# Editing a nanobody against a putative Streptomyces HAD hydrolase

The target, a putative HAD superfamily hydrolase from Streptomyces (possibly one domain of it): MELPEDCAGVLLDLDDTLIDFSEASPAALAHVLGPDADFAEWMELTEELYPRFTAGAIGYRELERRRLAALLTRMGRPVPDVPELDAVEAHRRREVESRLRLYPDVLPFLARVRASGRRIGVLSNSDGPQQRRRTEQLGLAPWLDAMTVSGDTGIAKPRREAFALACRRLGVPAARTVHIGDSLEADALGAHGAGLGAVWLHRPHRGPTPPPPARGVAVATTLDALV

The starting binder, a 121-residue nanobody: QVQLQESGGGLVQAGGSLRLSCAASGRTFSINVMGWFRQAPGKEREFVAAIQWRGVITNYADSVKGRFTISRDNAKNTVYLQMNSLKPEDTAVYYCAAFAKYGDAPIKTYWGQGTQVTVSS

This is the structural model for those sequences.
């Protein structure tokens, strides 16, 4: 499915949409905590805690501390003090960052969007400094007209205000903006509810392609067909 | 404003090589990325290659990986495209592009006039 002819800009999610974590995250966890660290449990803890971060109830570092402490407890290992938890998480983040790659369709897609005269922005539910570093290191930053991250603004997807702010920063009206992201609730349904076009990007390694969740929400498995 | 001038196009036999150059002038300090696009007759303009202006990251379309190499000389404000193992399918007008960021403003895209590359069988 191609972007609408009247689409003047795209807002892009980052993690698991443009940035491939599928090998980097489990490898980094195993490197830091050893092969007994269960990545499925790590992801369960992340999913349990992340909504508290996006709601503003805890900061990103507190999310990291609680997740690591909980995993160590499940492993039967002693939980160290906060400075050591922070040091281990910093090490894990460095290992993740050294292993991150973009999905192979990303930079060609950004080039095609740019050539079509459309603007390119990021809208991410994450830590601001982390996402700025990642976009610089992975070669995304020079392609971006704007970047909006919930850790900087205090406003997370799927709130309408998150999309409205990102559209203002991009300089494109919501009705002429398409949001592309991998989360059903935060990205696809959030953008649709905020008056943007919505593409739910369901990468093939995540399983069978789901049906469209609502009229006006497209489902794609790659960025290749969109431009 | 940024002005881009391509050179180095021409006629070459399949399997041959060409090197394209693109010289940038004007307000070049703000350029973040330079690259090459191409357009064959009756086709849409397509991405070929790009390079960070102040970094090491390069990017290539799948159709040219392993055959084309993008490079730059910042002292001359020039980007190059070395094209090896050329195929008739590479026949197109090749356009240089620069992507510039001026403070908080949206990225501005600048295009060259294009240079013709023709690969004969």
């Amino acid at each position: 499915m191609e972007l609408p002819e009247d689409c003047a800009g795209v807002l892009l999610d980052l993690d698991d949409t443009l940035i491939d974590f599928s090998e980097a995250s489990p490898a980094a966890l195993a490197h830091v905590l050893g092969p007994d660290a269960d990545f499925a449990e790590w992801m369960e803890l992340t999913e349990e805690l992340y909504p508290r971060f996006t709601a503003g109830a805890i900061g990103y570092r507190e999310l990291e501390r609680r997740r690591l402490a909980a995993l160590l407890t499940r492993m039967g290992r002693p939980v160290p003090d906060v400075p050591e938890l922070d040091a281990v998480e910093a090490h894990r983040r460095r290992e993740v960052e050294s292993r991150l790659r973009l999905y192979p369709d990303v930079l060609p897609f950004l080039a095609r969007v740019r050539a079509s005269g459309r603007r390119i922005g990021v809208l991410s539910n994450s830590d601001g400094p982390q996402q700025r570093r990642r976009t610089e290191q992975l070669g995304l930053a020079p392609w971006l007209d704007a970047m909006t991250v919930s850790g900087d603004t205090g406003i997370a997807k799927p709130r309408r205000e998150a999309f409205a702010l990102a559209c203002r920063r991009l300089g494109v009206p919501a009705a002429r903006t398409v949001h592309i992201g991998d989360s059903l609730e935060a990205d696809a349904l959030g953008a649709h509810g905020a008056g943007l076009g919505a593409v739910w990007l369901h990468r093939p390694h995540r399983g069978p392609t789901p049906p469209p969740p609502a009229r006006g929400v497209a489902v794609a498995t790659t960025l290749d067909a969109l431009v | 404003q940024v002005q881009l001038q391509e050179s180095g196009g021409g006629l070459v036999q399949a399997g041959g090589s060409l090197r394209l150059s693109c010289a940038a002038s004007g307000r070049t300090f703000s350029i973040n990325v330079m690259g090459w696009f191409r357009q064959a007759p009756g086709k849409e303009r397509e991405f070929v290659a790009a390079i960070q202006w102040r970094g090491v990251i390069t990017n290539y379309a799948d159709s040219v990986k392993g055959r084309f190499t993008i490079s730059r000389d910042n002292a001359k404000n020039t980007v190059y495209l070395q094209m090896n193992s050329l195929k008739p399918e590479d026949t197109a007008v090749y356009y240089c592009a620069a992507f510039a960021k001026y403070g908080d403003a949206p990225i501005k895209t600048y295009w060259g006039q294009g240079t013709q590359v023709t690969v004969s069988s």

All structures and binding effects here were computational predictions, with no experimental measurements behind them. Numbering is sequential along each chain and follows no antibody scheme.

The site combined a helical stretch of the target, from Leu107 to Ala115, with a strand residue, Arg119, and the segment from Gln137 to Asp145. The nanobody met it with all three CDR loops and with framework residues Phe37, Phe47 and Trp111. Each trial was compared with the parent sequence, meaning the best design up to that point.

## Trial 1: isoleucine 57 to histidine, proline 106 to glutamate

The binder's Ile57, in CDR2, grazed target residues Gln137, Leu138 and Gly139, while Pro106, in CDR3, rested on the target's Arg119. In the predictions, the pair appeared to compromise binding, and the parent sequence stayed.

The variant could not be placed reliably on the target. Glutamate near arginine might have suggested a salt bridge, but there was no evidence for one, and neither edit could be blamed individually.

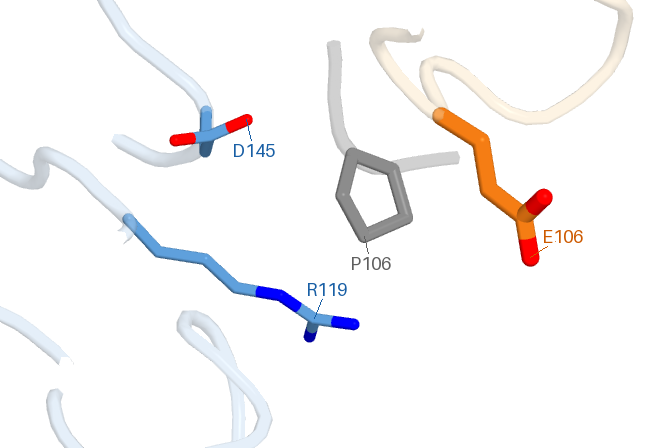
Proline 106 to glutamate, overlaid on the parent's pose near Arg119 and Asp145, with the old side chain gray, the new one orange and target residues blue. These views use one predicted model apiece and draw its polar contacts as dashes; the discussion ignores those that don't recur across predictions.

## Trial 2: valine 33 to arginine

Val33, in CDR1, lay against the target's Trp143. The edit was predicted to reduce affinity and was dropped.

No dependable binding arrangement emerged. A long, charged side chain was probably a poor replacement for a compact hydrophobic one against that ring.

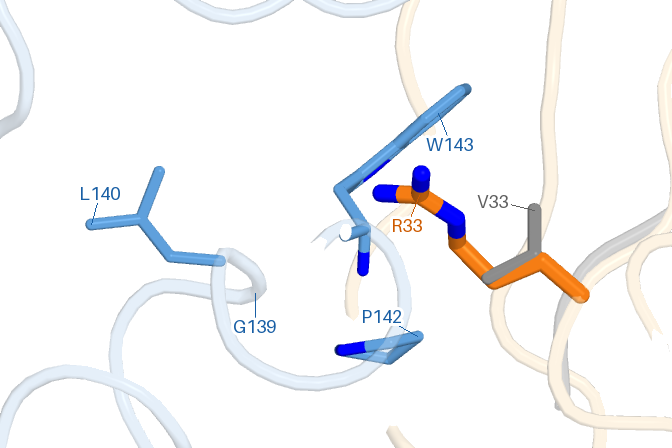
Valine 33 to arginine, overlaid on the parent's pose beside target Pro142 and Trp143.

## Trial 3: threonine 109 to arginine

Thr109, in CDR3, made only glancing contact with the target's Arg114. With arginine in its place, the binder was expected to grip more loosely than the parent sequence, which was retained.

The variant's placement was uncertain. Putting a positive charge beside Arg114 may have caused repulsion.

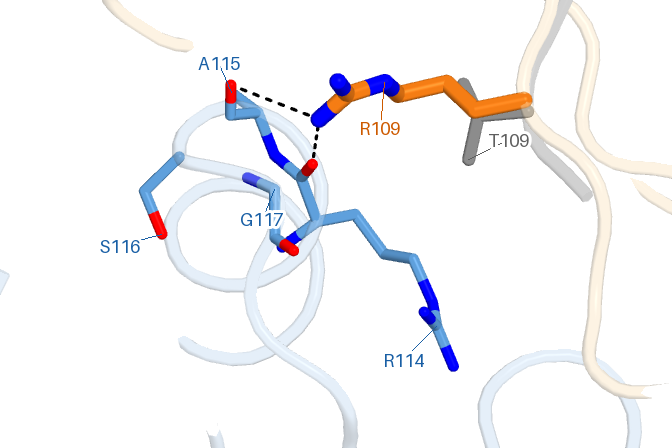
Threonine 109 to arginine, with target Arg114, Ala115, Ser116 and Gly117.

## Trial 4: valine 33 to isoleucine

The parent still had Val33 against the target's Trp143. Introducing isoleucine greatly improved predicted binding, and this variant became the parent sequence.

Ile33 kept the Trp143 contact and also reached the target's Pro142. Isoleucine preserves valine's branching at the beta carbon while adding one carbon, which likely filled spare room beside the two rings.

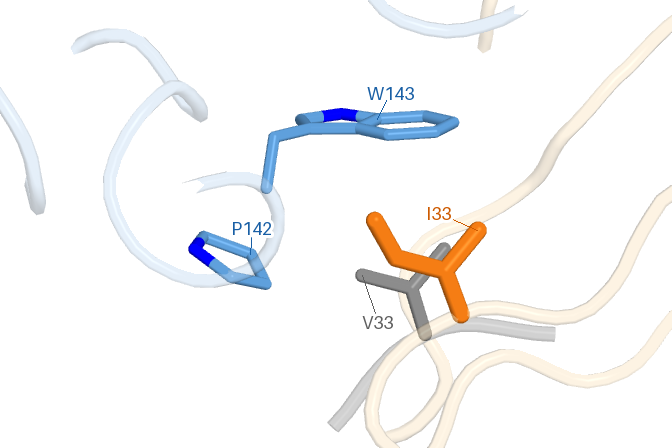
Valine 33 to isoleucine, with target Pro142 and Trp143.

## Trial 5: phenylalanine 99 to tyrosine

Phe99, in CDR3, sat against the target's Arg114 and Trp143. Tyrosine yielded a binder predicted to grip far less firmly, so phenylalanine stayed.

The complex could no longer be modelled with confidence. The only addition was a hydroxyl, which perhaps lacked either room or a hydrogen-bonding partner.

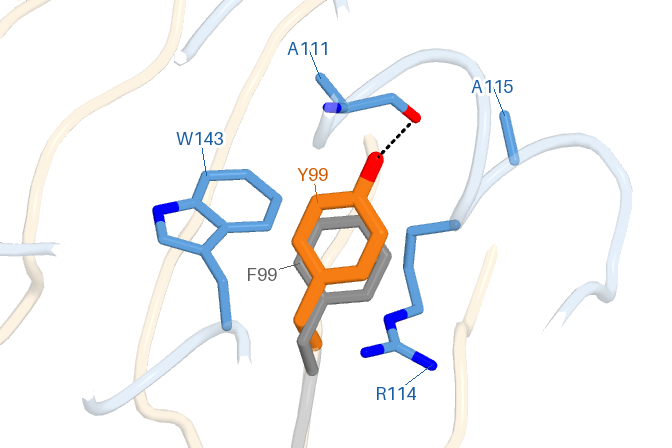
Phenylalanine 99 to tyrosine, with target Ala111, Arg114, Ala115 and Trp143.

## Trial 6: lysine 101 to arginine

In this parent, Lys101 of CDR3 only brushed the target's Leu144 and Asp145. Predicted binding was essentially unchanged by the edit, and lysine remained.

Arg101 hydrogen-bonded to the backbone of both target residues and lay against Asp145. Its guanidinium group suits backbone carbonyls, but the added bonds brought no clear benefit, possibly because they replaced similar bonds to water.

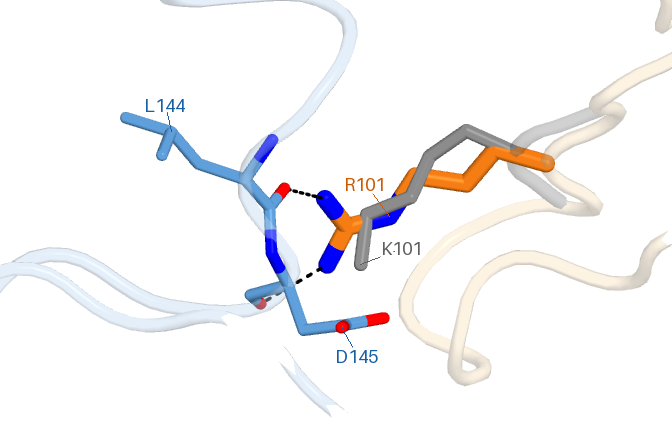
Lysine 101 to arginine, with target Leu144 and Asp145.

## Trial 7: isoleucine 33 to leucine, glutamine 52 to lysine

Ile33 contacted the target's Pro142 and Trp143, and Gln52, in CDR2, skimmed Gly139 and Pro142. Together, the edits appeared to compromise predicted binding severely, and both were discarded.

The nanobody adopted a different pose, with Leu33 against the target's Leu184 and Glu185, and Lys52 forming a salt bridge to Glu185. Those contacts apparently did not make up for the original arrangement. Either edit could have driven the move.

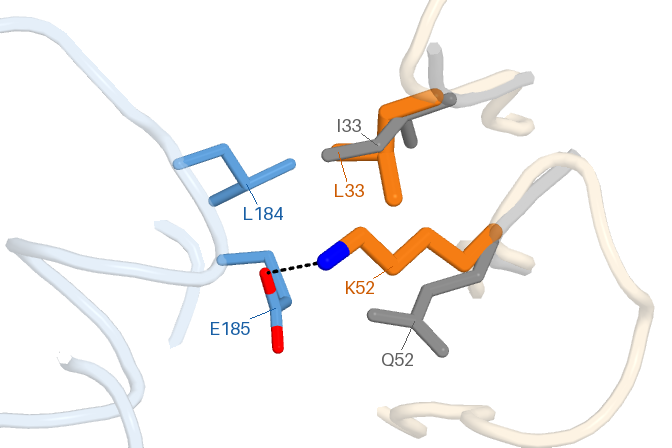
Isoleucine 33 to leucine and glutamine 52 to lysine, with the parent overlaid on the variant's pose near target Leu184 and Glu185.

## Trial 8: asparagine 59 to serine

Asn59, in CDR2, hydrogen-bonded to the backbone of the target's Leu107 and lay against Leu107 and Pro108. The edit was predicted to enhance affinity, so Ser59 joined Ile33 in the parent sequence.

Serine kept only the Leu107 side of the packing and gave up the hydrogen bond. The contacts alone did not explain the gain, though a smaller side chain may have let the binder sit more comfortably against the helix.

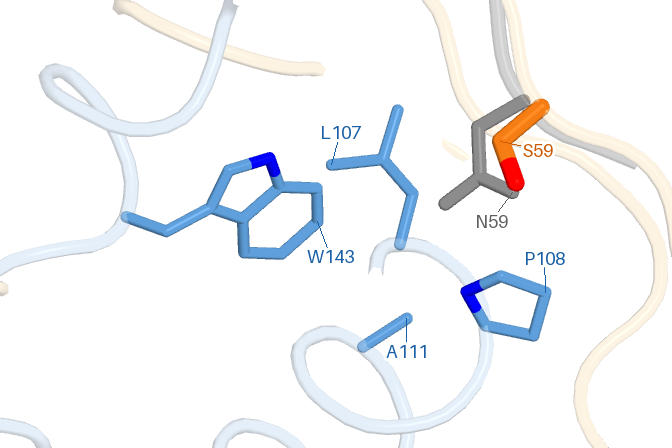
Asparagine 59 to serine, with target Leu107, Pro108, Ala111 and Trp143.

## Trial 9: isoleucine 33 to valine

This edit restored the starting residue where Ile33 touched the target's Pro142 and Trp143. The resulting binder was expected to hold the target more loosely, so isoleucine stayed.

Val33 reached only Trp143. The binder's Gln52 picked up contact with Pro142, but apparently did not compensate. This supported the value of isoleucine's extra carbon, now with Ser59 present.

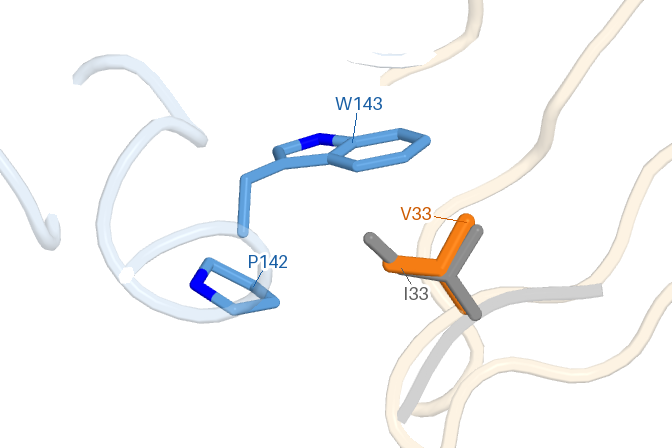
Isoleucine 33 to valine, with target Pro142 and Trp143.

## Trial 10: isoleucine 57 to valine, proline 106 to tyrosine

By now Ile57 lay against the target's Leu138, while Pro106 still met Arg119. Introduced together, the edits badly impaired predicted binding and were not kept.

No reliable complex was obtained. Valine may have fallen short of Leu138, or tyrosine may have crowded the area around Arg119, but the trial could not separate these possibilities.

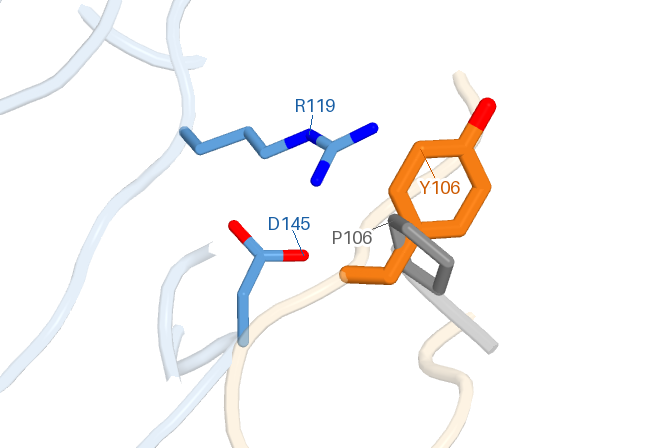
Proline 106 to tyrosine, overlaid on the parent's pose near target Arg119 and Asp145.

## Trial 11: isoleucine 57 to leucine

Here the binder's Ile57, the partner of target Leu138, was changed alone. Leucine gave a binder predicted to grip much less firmly, and the parent sequence stood.

Leu57 made only faint contact with the target's Gln137, Leu138 and Gly139. Leucine and isoleucine are isomers, so shape was the likely issue: moving the branch point seemed to spoil the fit against Leu138.

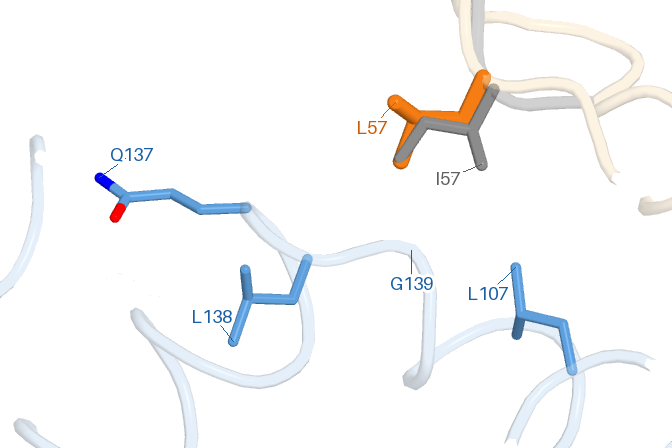
Isoleucine 57 to leucine, with target Leu107, Gln137, Leu138 and Gly139.

## Trial 12: isoleucine 107 to tryptophan

The binder's Ile107, in CDR3, nestled against the target's Arg114 and Trp143, and its backbone hydrogen-bonded to Asp145. Predicted binding was greatly weakened by the edit, which was dropped.

The variant had no trustworthy pose. The bulky indole probably did not fit, and could have displaced the backbone that bonded to Asp145.

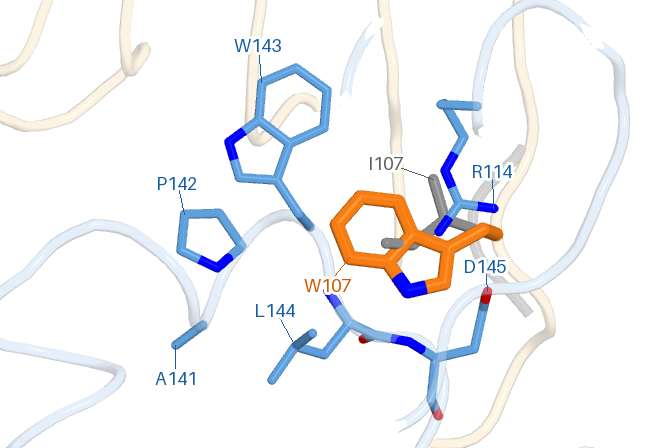
Isoleucine 107 to tryptophan, overlaid on the parent's pose among target Arg114, Pro142, Trp143, Leu144 and Asp145.

## Trial 13: proline 106 to threonine

Pro106, resting on the target's Arg119, was the only residue changed. The edit appeared neutral in the predictions, and proline was retained.

The pose shifted, leaving Thr106 in light contact with the target's Arg114, Pro142, Leu144 and Asp145. The binder's Asn32 traded Pro142 for Trp143, Ile33 traded Pro142 for the target's Leu107 and Ala111, and Phe37 lost Ala111. Gains and losses may have roughly cancelled, with proline's rigid ring having helped to set the original pose.

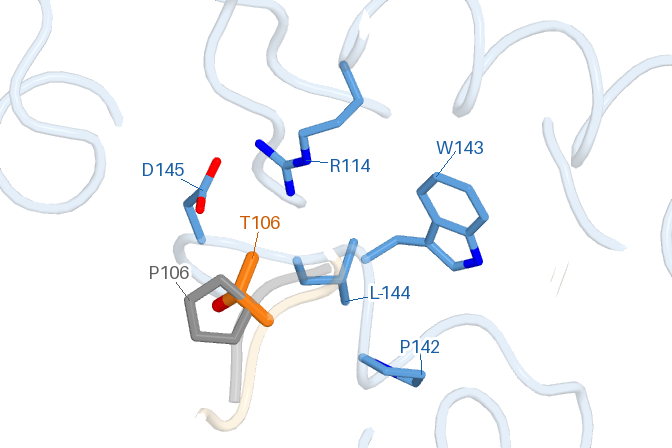
Proline 106 to threonine, with the parent overlaid on the variant's pose near target Arg114, Pro142, Leu144 and Asp145.

## Trial 14: isoleucine 33 to methionine, serine 59 to tryptophan

Ile33 touched the target's Pro142 and Trp143, and Ser59 touched its Leu107. The pair was predicted to reduce affinity sharply, and neither edit was carried forward.

Met33 kept the same partners, while Trp59 reached the target's Leu107, Gly139 and Trp143. The binder's Lys101 and Pro106 also gained interactions with Asp145. However, Phe47 lost the target's Pro108, Ala50 lost Trp143, and Ile57 lost Leu138. Tryptophan may have propped that side of the interface open, although methionine's share could not be isolated.

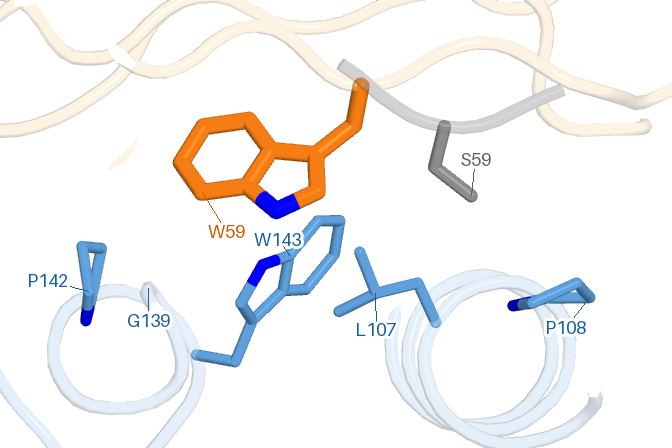
Serine 59 to tryptophan, with target Leu107, Pro108, Gly139, Pro142 and Trp143.

## Trial 15: isoleucine 33 to tyrosine, lysine 101 to tyrosine

Ile33 sat against the target's Pro142 and Trp143, while Lys101 just reached Asp145. With both tyrosines in place, the binder was expected to grip far more loosely, so the parent sequence stayed.

Its position on the target was unresolved. An aromatic ring may have overfilled position 33, and position 101 lost a positive charge near Asp145, but either edit could have been responsible.

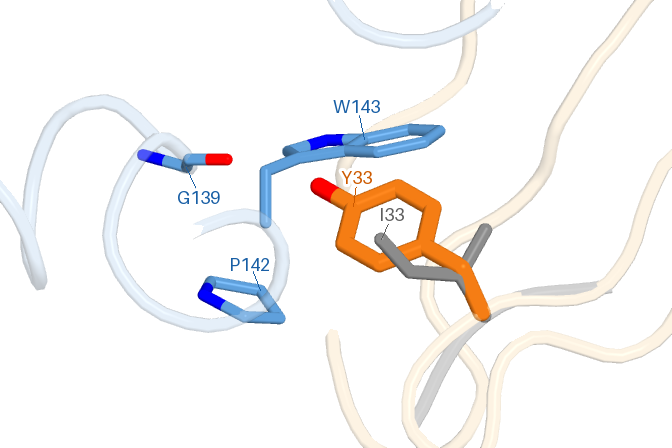
Isoleucine 33 to tyrosine, overlaid on the parent's pose beside target Gly139, Pro142 and Trp143.

## Trial 16: lysine 101 to arginine, tyrosine 102 to aspartate

Lys101 lightly touched the target's Asp145, and its CDR3 neighbour Tyr102 had no consistent target contact. Together, the edits improved predicted binding, and both were kept.

Arg101 again lay against Asp145 and hydrogen-bonded to the backbone of Leu144 and Asp145, while Asp102 made no lasting contact. The binder's Asn32 and Thr109 gained hydrogen bonds to the backbone of target Pro142 and Arg114, respectively. Aspartate may have helped indirectly by changing how the loop sat. Still, it was never tried alone, and arginine's neutral result came before Ser59 was present, so the credit belonged to the pair.

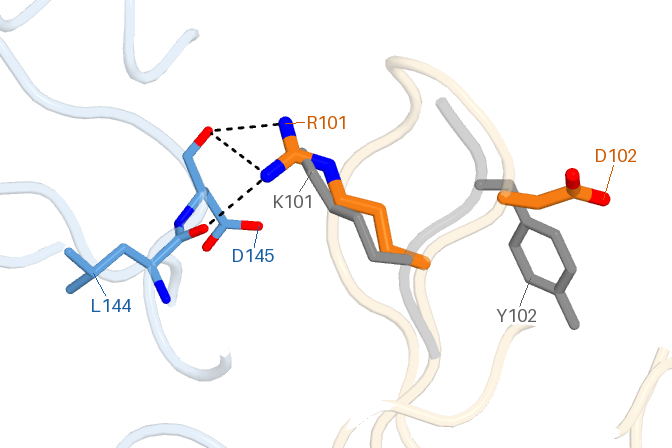
Lysine 101 to arginine and tyrosine 102 to aspartate, with target Leu144 and Asp145.

## The resulting design

The best design overall came from trial 16: QVQLQESGGGLVQAGGSLRLSCAASGRTFSINIMGWFRQAPGKEREFVAAIQWRGVITSYADSVKGRFTISRDNAKNTVYLQMNSLKPEDTAVYYCAAFARDGDAPIKTYWGQGTQVTVSS

It carried valine 33 to isoleucine, asparagine 59 to serine, lysine 101 to arginine and tyrosine 102 to aspartate. Its predicted binding was far better than the starting nanobody's, and its interface was modelled with confidence.

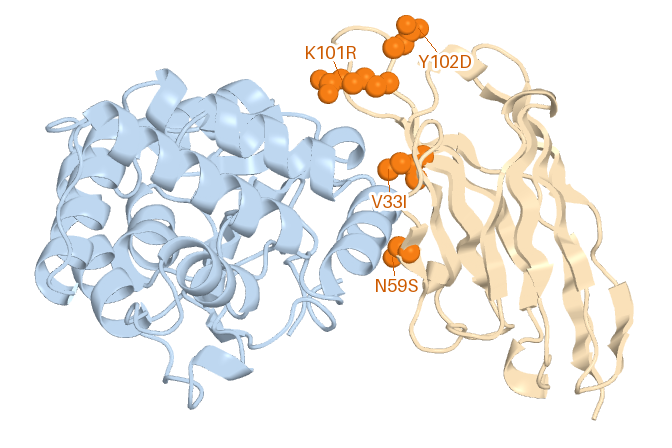
The whole final complex, with the target pale blue, the binder pale orange and side chains that differ from the start as orange spheres.

## What this target wants from a binder

The predictions favored a close hydrophobic fit around the target's Trp143, supplied by the binder's Ile33, Ala50, Phe99 and Ile107. Isoleucine was the best residue tried at 33, where it also reached Pro142, and at 57, against Leu138. Position 99 preferred phenylalanine to tyrosine, and position 59 did best with a small serine. Framework residues Phe37, Phe47 and Trp111 covered the target's Pro108, Ala111 and Ala115, though they were never varied.

The favored design also hydrogen-bonded to the target's backbone through Asn32, Arg101 and Thr109, with arginine 101 helping only when accompanied by aspartate 102. Position 106 tolerated threonine, with a shift in pose.

The predictions argued against arginine at binder positions 33 and 109, leucine at 57 and tryptophan at 107. Large aromatics at 33, 59, 101 and 106 also fared badly, though only in paired edits. Throughout, side-chain shape appeared to matter more than simply adding contacts.